Student: The target is a DUF6471 domain-containing protein from Gammaproteobacteria: MSQKNHETAHEKTDSTIPSLAADWRQLVQRLLKAEMSKRGTKYQDLSDRLSNIGIHQSADNLRNKVNKGIMGADLLLQIMYVLNMRKIERDDIIDIFTDLGSPLE

The starting binder is an antibody Fv: VH: EVQLVESGAEVKKPGSSVKVSCKASGGTFSSYKISWVRQAPGQGLEWMGRINLKYDISRYAQKFQGRVTITADESTSTAYMELSSLRSEDTAVYYCARVVRKNGVDLMDYWGQGTTVTVSS VL: QSALTQPASVSGSLGQSVTISCTGTSSDVRYLSSLSWYQQHPGKAPNLMIYDTNRASGVSNRFSGSKSGNTASLTISGLQAEDEADYYCSSYASSGGFVFGGGTKLTVL

The predicted pose of the binder on its target:
């Protein structure tokens, strides 16, 4: 992949910024799906666990939010709590981005 | 100690597909990253793609995009590489290798013994 | 051609030292990100020797790696007959994935 594109006065770079934002959304999706898969947790189970701490999210709504990788930071922390996730490390972020083809380092 | 054992040699016709297996022992397979690397006779090493099992991410070299599929079965600790629409230039030894990250470096520390795939009519 | 350039062959006498170069010429690999070196004997799988400038576990201290700018070097001192093999550098590409150099055949005279 060459740095100098062959096009006229302005290169087609419109996908750079939106691509990176989409990769950050995939980060959220990949982290949560990996943790749910490791524990055998279905979205209804997740919904039930959140309800037990006063957080009301339907299984369908959770599935949609996880698949899109878009949710409030509070919901993310609530999900981490009820899944008993211990941490998200900088190295996990780097590892996922490397495998997505958008290495951060 | 980690070991990777690949399936046996294959002879294929042009236009068919091949699926090579890579059985892992040792370590925690569900957290592995596995690369597939091939080597045509008398040629160098060529990276084909990788699967990150922990995060369910697969990535393929542009040259093979659309023809290669890398999968895994955690219950058998086995990774697979399937290459479709085979041509004579796909004749090569196909290696699987475990990828780990050490000191900021992605490296292939354990390799399978290689699987010879011959594509001829 | 590979974006990582290696000499096609090098040779050295028993007990001497040789150096194999690896140069990243495209912007995709120019910084030699995730640099590593692999040894491959005929008919065998590659073996990891060096990652960045560190020796892999079990690798003799006769093998050393260095990196400066867009060029890396693998140096083998005290050459032995068993060092006769093909050597590959690799780098992660900024566009994603791994790239191998074309390989260097080392002949021990």
């Amino acid at each position: 992949m060459s740095q100098k594109n062959h096009e006229t006065a302005h290169e087609k770079t419109d996908s750079t910024i939106p691509s990176l934002a989409a990769d950050w959304r995939q980060l959220v999706q990949r982290l949560l799906k990996a943790e749910m898969s490791k524990r055998g947790t279905k979205y209804q189970d997740l919904s039930d666990r959140l309800s037990n701490i006063g957080i009301h999210q339907s299984a369908d709504n959770l599935r949609n939010k996880v698949n899109k990788g878009i949710m409030g930071a509070d919901l993310l922390l609530q999900i981490m709590y009820v899944l008993n996730m211990r941490k998200i490390e900088r190295d996990d972020i780097i590892d996922i981005f490397t495998d997505l083809g958008s290495p951060l380092e | 100690e980690v070991q990777l054992v690949e399936s046996g040699a294959e002879v294929k016709k042009p236009g068919s597909s091949v699926k090579v297996s890579c059985k892992a022992s040792g370590g925690t397979f569900s957290s592995y990253k596995i690369s597939w690397v091939r080597q045509a006779p008398g040629q160098g090493l060529e990276w084909m793609g990788r699967i990150n099992l922990k995060y369910d991410i697969s990535r393929y070299a542009q040259k093979f995009q659309g023809r290669v599929t890398i999968t895994a079965d955690e219950s058998t600790s086995t990774a697979y590489m399937e290459l479709s629409s085979l041509r004579s230039e796909d004749t090569a030894v196909y290696y699987c290798a475990r990828v780990v990250r050490k000191n900021g470096v992605d490296l292939m520390d354990y390799w399978g013994q290689g699987t010879t795939v011959t594509v001829s009519s | 051609q590979s974006a990582l350039t290696q000499p096609a062959s090098v040779s050295g006498s028993l007990g001497q030292s040789v150096t194999i170069s690896c140069t990243g010429t495209s912007s995709d690999v120019r910084y030699l990100s995730s640099l590593s070196w692999y040894q491959q004997h005929p008919g065998k799988a590659p073996n990891l020797m060096i990652y960045d400038t560190n020796r892999a576990s079990g690798v003799s201290n006769r093998f050393s790696g260095s990196k400066s700018g867009n060029t890396a070097s693998l140096t083998i001192s005290g050459l032995q007959a068993e060092d006769e093999a093909d050597y590959y550098c690799s780098s992660y590409a900024s566009s994603g994935g791994f790239v191998f150099g074309g390989g260097t055949k080392l002949t021990v005279l």

How does it sit on the target?

Tutor: It has no reliably predicted position. All structures and binding outcomes here come from computational prediction, not measurement. HC and LC mark the binder's heavy and light chains, each numbered sequentially. Every round is compared with the reference, the best design so far.

Student: Does arginine in place of HC Asp56 gain or lose affinity?

Tutor: Neither; predicted affinity is about the same. This reverses a charge in CDR-H2, but neither version settles into a clear pose. The start remains the reference.

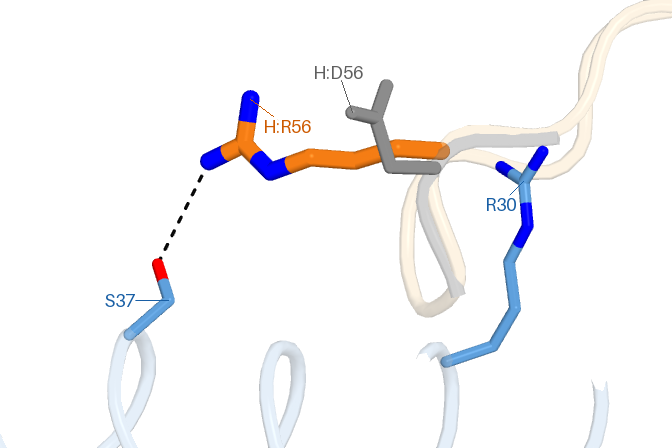
Arginine (orange) in place of HC Asp56 (gray), with target Arg30 and Ser37 (blue). In every panel, a dashed line is a polar contact in that particular model; the discussion ignores those that don't recur across predictions.

Student: Could glutamate in place of HC Lys33, threonine in place of HC Ile57 and leucine in place of LC Tyr92 boost binding together?

Tutor: No, they are predicted to reduce it. They reverse a charge in CDR-H1, make CDR-H2 more polar and remove a ring from CDR-L3. With no dependable pose, the blame cannot be divided among them.

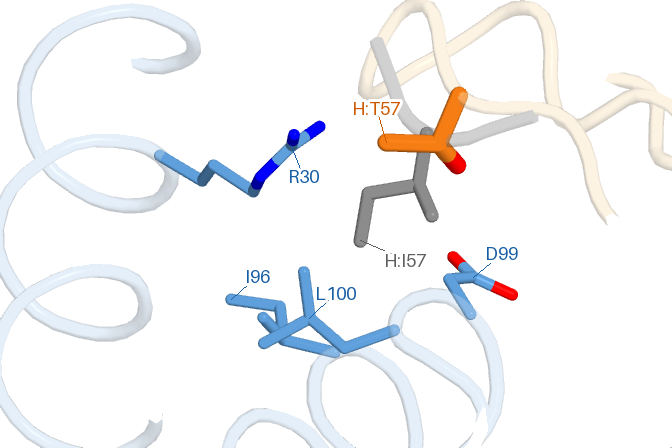
Threonine in place of HC Ile57, with target Arg30, Ile96, Asp99 and Leu100.

Student: Is tryptophan in place of HC Tyr55 a favorable change?

Tutor: It is predicted to be neutral. A pose does emerge, with the larger CDR-H2 ring against target Leu31, Ala34, Asp92 and Ile96 and hydrogen-bonded to Asp95. These contacts bring no clear advantage, so tyrosine stays.

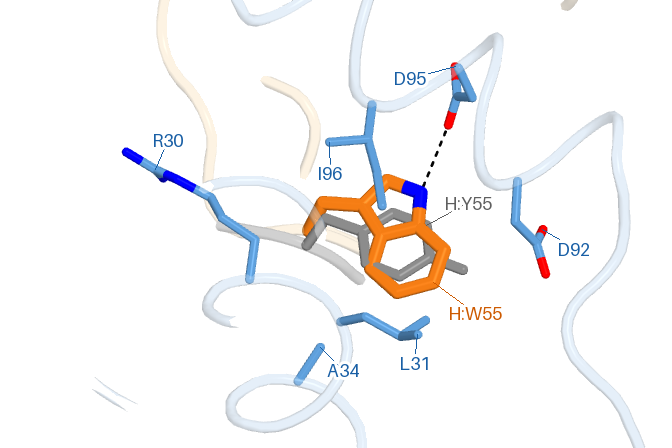
Tryptophan in place of HC Tyr55, with target Arg30, Leu31, Ala34, Asp92, Asp95 and Ile96.

Student: Give me a call on glycine in place of HC Lys33: keep, cut or indifferent?

Tutor: Cut; modelled binding worsens. Glycine removes a positive side chain and loosens the backbone. Either could matter, but there is no trustworthy pose to consult.

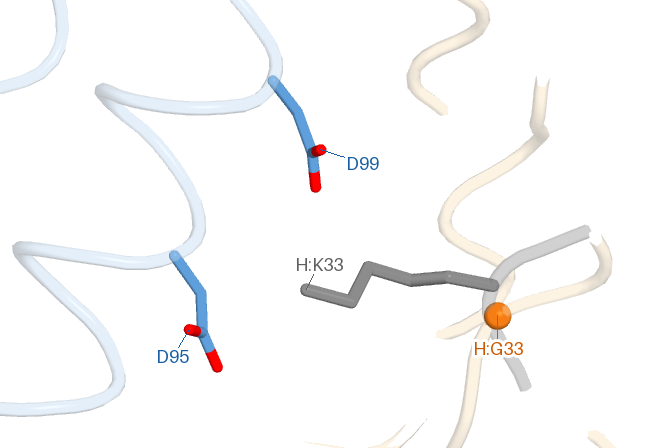
Glycine in place of HC Lys33, with target Asp95 and Asp99.

Student: Should valine in place of HC Lys33 go into affinity maturation?

Tutor: No; it is expected to undermine binding, and the pose stays uncertain. Glycine and valine both fall short despite their different shapes, suggesting that lysine's charge or reach is useful.

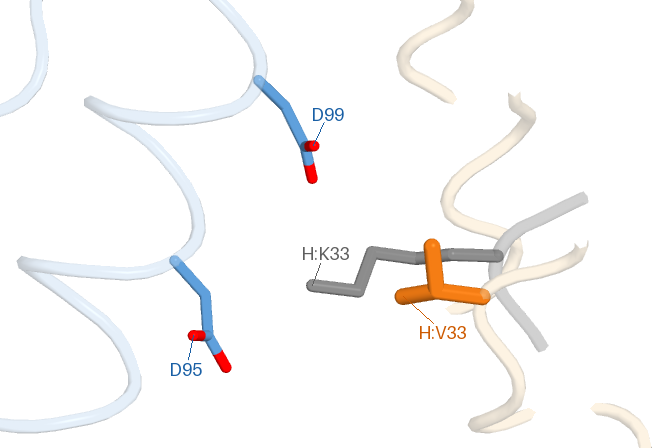
Valine in place of HC Lys33, with target Asp95 and Asp99.

Student: Does arginine in place of HC Tyr55 gain or lose affinity?

Tutor: It loses predicted affinity. An aromatic ring gives way to a flexible, charged chain, though no reliable contacts show why that hurts.

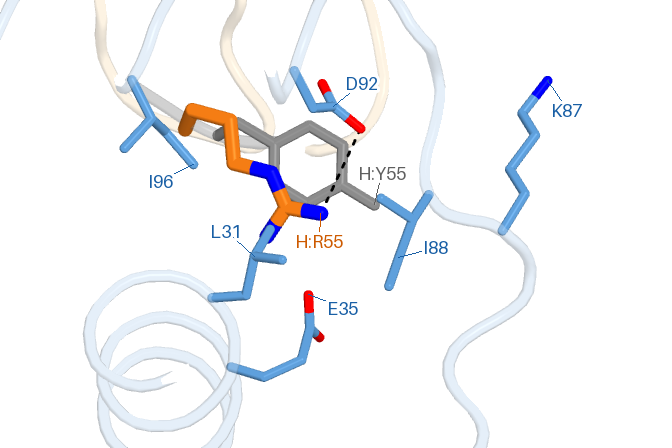
Arginine in place of HC Tyr55, the old binder laid onto the new pose, with target Leu31, Glu35, Lys87, Ile88, Asp92 and Ile96.

Student: Could proline in place of HC Leu53 strengthen binding?

Tutor: No, computed binding stays level. Proline restricts the backbone, here in CDR-H2, but the binder's placement remains unresolved and the reference stands.

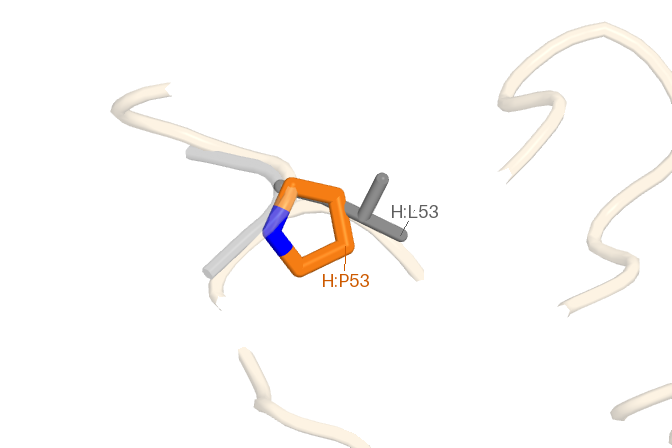
Proline in place of HC Leu53, with no target residue close enough to be drawn.

Student: Are histidine in place of HC Arg50, glutamine in place of HC Tyr55 and leucine in place of LC Ser94 favorable together?

Tutor: No, the prediction is unfavorable. CDR-H2 gives up a positive charge and the tyrosine ring, while CDR-L3 gains a hydrophobic group. No convincing pose shows which matters.

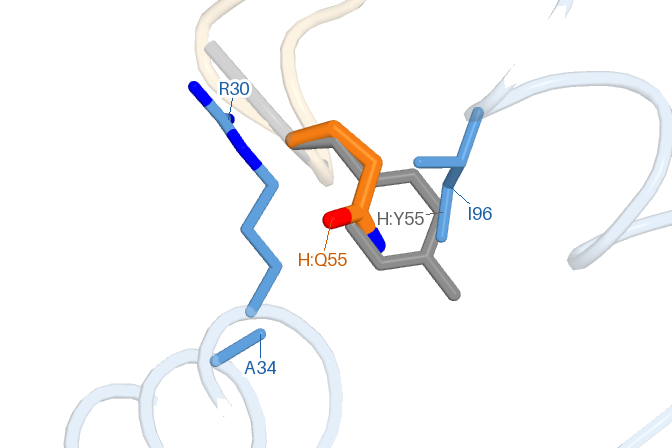
Glutamine in place of HC Tyr55, the old binder laid onto the new pose, with target Arg30, Ala34 and Ile96.

Student: Keep, cut or indifferent for leucine in place of LC Tyr92 alone?

Tutor: Keep; predicted binding improves greatly, and this becomes the reference. The binder now takes a well-defined pose, with this CDR-L3 leucine against target Thr98. It may fit where tyrosine is too bulky. In round two, the accompanying HC changes evidently outweigh its benefit.

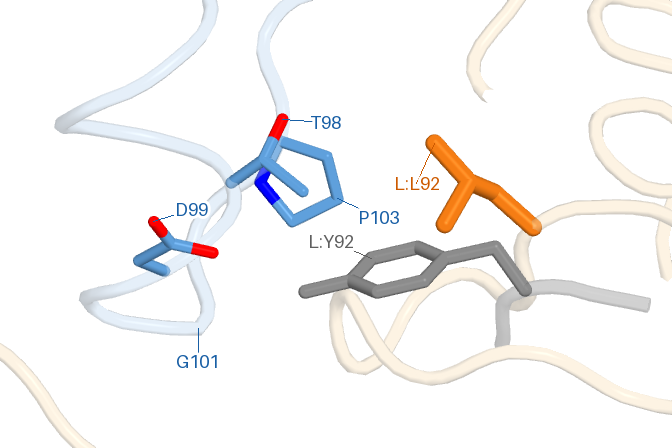
Leucine in place of LC Tyr92, with target Thr98, Asp99, Gly101 and Pro103.

Student: Should leucine in place of HC Tyr55, valine in place of HC Ile57 and glycine in place of HC Arg59 go forward?

Tutor: No; modelled binding falls sharply, and the defined pose is lost. In the reference, HC Tyr55 lies against target Leu31, Ala34, Asp92 and Ile96, and HC Ile57 against target Arg30, Ile96, Asp99 and Leu100. HC Arg59 hydrogen-bonds to the target backbone at Asp99 and Leu100. Shrinking all three probably removes much of CDR-H2's grip.

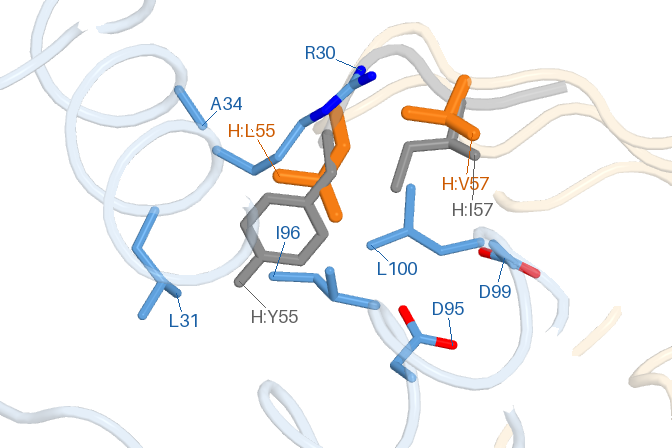
Leucine in place of HC Tyr55 and valine in place of HC Ile57, laid onto the earlier design's pose, with target Arg30, Leu31, Ala34, Asp95, Ile96, Asp99 and Leu100.

Student: Does phenylalanine in place of HC Tyr55 gain or lose affinity?

Tutor: It gains predicted affinity and becomes the reference. Losing the hydroxyl costs a hydrogen bond to target Asp92, but the residue keeps its packing partners and adds target Arg30, to which its backbone also hydrogen-bonds. Elsewhere, HC Arg101 gains a salt bridge to target Asp95, while HC Arg59 loses its bond to the target's Asp99 backbone. This largely hydrophobic patch seems to prefer a plain ring.

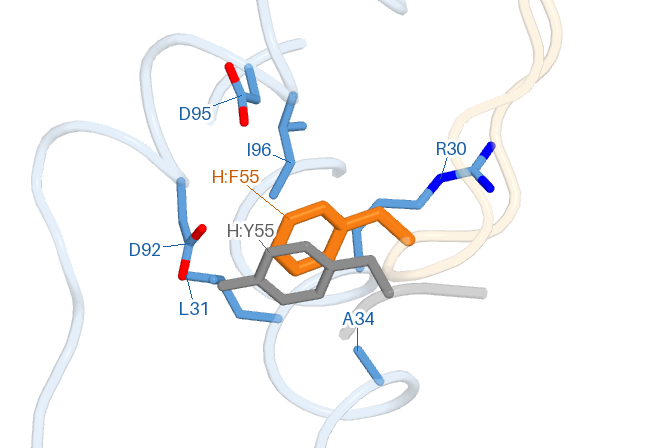
Phenylalanine in place of HC Tyr55, with target Arg30, Leu31, Ala34, Asp92, Asp95 and Ile96.

Student: Could threonines in place of HC Ile57 and HC Ser58, with asparagine in place of LC Ser94, boost binding?

Tutor: No, they are expected to reduce it. HC Thr57 hydrogen-bonds to target Asp99 but gives up isoleucine's packing with target Ile96 and Leu100. HC Asn52 loses its hold on target Asp99, and HC Phe55 its backbone bond, despite some new contacts nearby. The other two positions only graze the target before and after, so HC Thr57 is the likeliest cause, though it is not isolated.

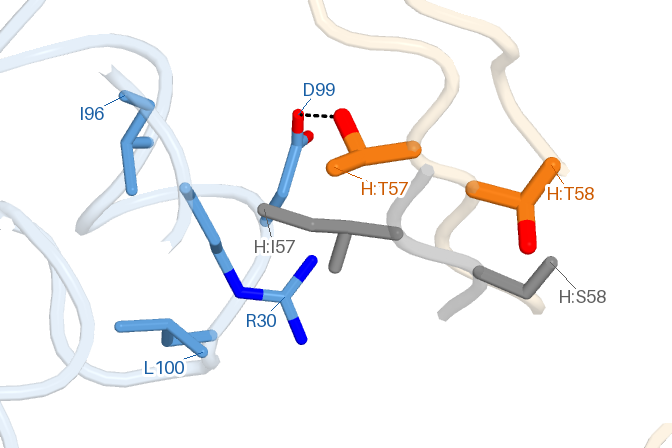
Threonines in place of HC Ile57 and HC Ser58, with target Arg30, Ile96, Asp99 and Leu100.

Student: Could you say whether isoleucine in place of LC Ser95 is favorable?

Tutor: It is predicted to be unfavorable. This CDR-L3 serine brushes target Thr98, Gly101 and Pro103, and isoleucine only the latter two. Such faint contacts do not explain the loss.

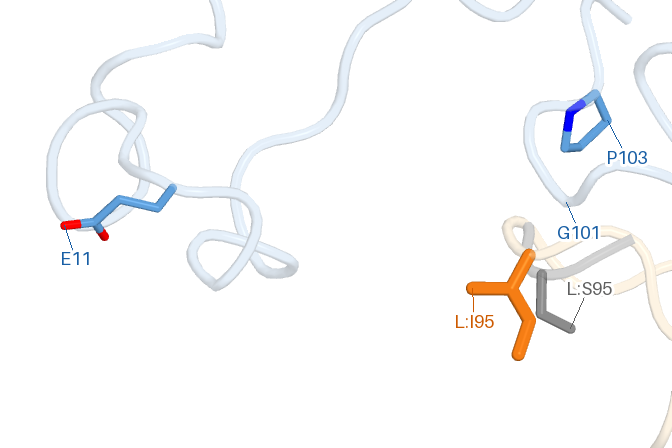
Isoleucine in place of LC Ser95, with target Glu11, Gly101 and Pro103.

Student: What is your call on histidine in place of LC Arg30?

Tutor: Indifferent; computed binding is flat, so arginine stays. Histidine in CDR-L1 rests against target Glu105, which arginine hardly reaches, but that loop contact appears to add little.

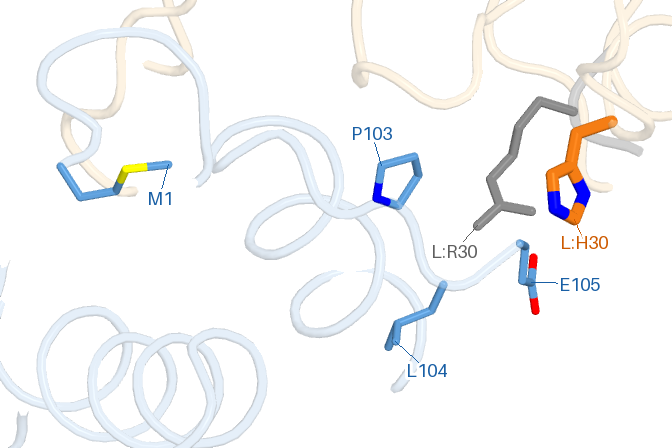
Histidine in place of LC Arg30, with target Met1, Pro103, Leu104 and Glu105.

Student: Should tryptophan in place of HC Phe55 go into affinity maturation?

Tutor: No; it is predicted to weaken binding. Tryptophan covers much the same patch and hydrogen-bonds to target Asp95, as HC Asn52 now does, but loses the packing and backbone bond with target Arg30. HC Arg101 also switches its salt bridge from target Asp95 to Glu105. The bigger ring may disturb the fit, consistent with its merely matching tyrosine earlier.

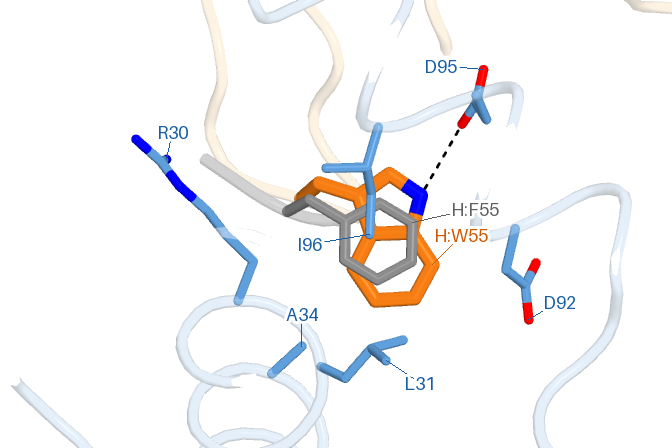
Tryptophan in place of HC Phe55, with target Arg30, Leu31, Ala34, Asp92, Asp95 and Ile96.

Student: Does histidine in place of LC Leu92 gain or lose affinity?

Tutor: It loses modelled affinity. Leucine sits against target Thr98, whereas histidine only skims it. Since tyrosine also fares worse, an aliphatic side chain seems to suit this spot better than a polar ring.

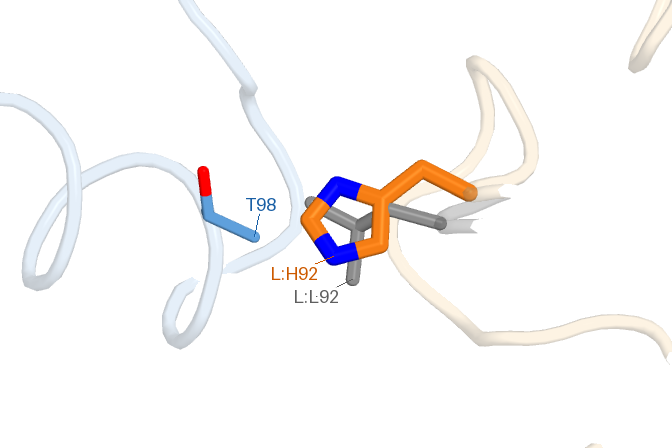
Histidine in place of LC Leu92, with target Thr98.

Student: Could tyrosine in place of HC Arg101 boost binding?

Tutor: No, predicted binding drops steeply. This CDR-H3 arginine lies against target Ile94 and forms a salt bridge with Asp95; with tyrosine, no dependable pose remains. A neutral ring presumably cannot replace that charge pairing.

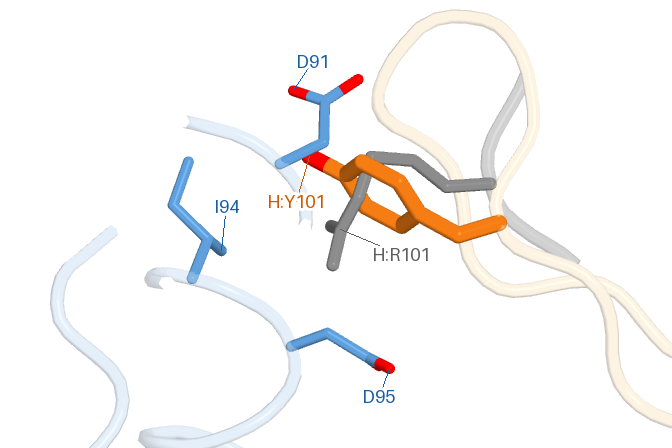
Tyrosine in place of HC Arg101, with target Asp91, Ile94 and Asp95.

Student: Are arginine in place of HC Lys33, leucine in place of LC Arg30 and methionine in place of LC Ala93 favorable together?

Tutor: Yes, the prediction is favorable, and all three enter the reference. HC Lys33 forms a salt bridge with target Asp95, whereas arginine's broader charged group bridges both Asp95 and Asp99. LC Leu30 loses arginine's faint touch on target Glu105, and LC Met93, like alanine, only grazes target Pro103. HC Arg59 loses its packing against target Asp99. The added bridge plausibly explains the gain, but no variant isolates it.

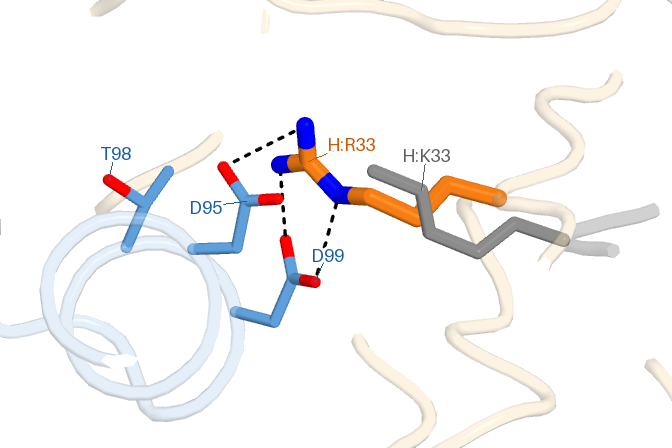
Arginine in place of HC Lys33, with target Asp95, Thr98 and Asp99.

Student: Which design ranks best overall?

Tutor: The one with HC Arg33 and Phe55 and LC Leu30, Leu92 and Met93. It has a confidently modelled interface and is predicted to bind far better than the start: VH: EVQLVESGAEVKKPGSSVKVSCKASGGTFSSYRISWVRQAPGQGLEWMGRINLKFDISRYAQKFQGRVTITADESTSTAYMELSSLRSEDTAVYYCARVVRKNGVDLMDYWGQGTTVTVSS VL: QSALTQPASVSGSLGQSVTISCTGTSSDVLYLSSLSWYQQHPGKAPNLMIYDTNRASGVSNRFSGSKSGNTASLTISGLQAEDEADYYCSSLMSSGGFVFGGGTKLTVL

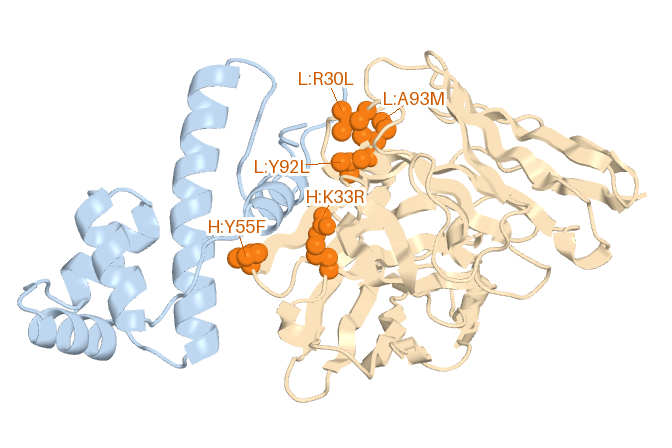
The whole final complex, with the target pale blue, the binder pale orange and side chains that differ from the start as orange spheres.

Student: What does this target want from a binder?

Tutor: The predictions favor long, positive side chains facing its acidic helical surface. HC Arg33 pairs with target Asp95 and Asp99, HC Arg50 with target Asp99, HC Lys54 with target Asp92, and HC Arg101 with target Asp95. Hydrogen bonds support them, from HC Asn52 to target Asp99 and from HC Arg59 to the target backbone.

They also favor well-sized hydrophobic groups: phenylalanine at HC 55 against target Leu31, Ala34 and Ile96, isoleucine at HC 57 against target Ile96 and Leu100, and leucine at LC 92 against target Thr98. The case for HC Arg50, Ile57 and Arg59 rests on contacts and combined changes, and that for HC Asn52 and Lys54 on contacts alone.

The predictions disfavor removing the positive charge at HC 33 or 101, putting anything bulkier or more polar than phenylalanine at HC 55, and placing a polar ring at LC 92 or isoleucine at LC 95. They also argue against trading close packing for an extra hydrogen bond.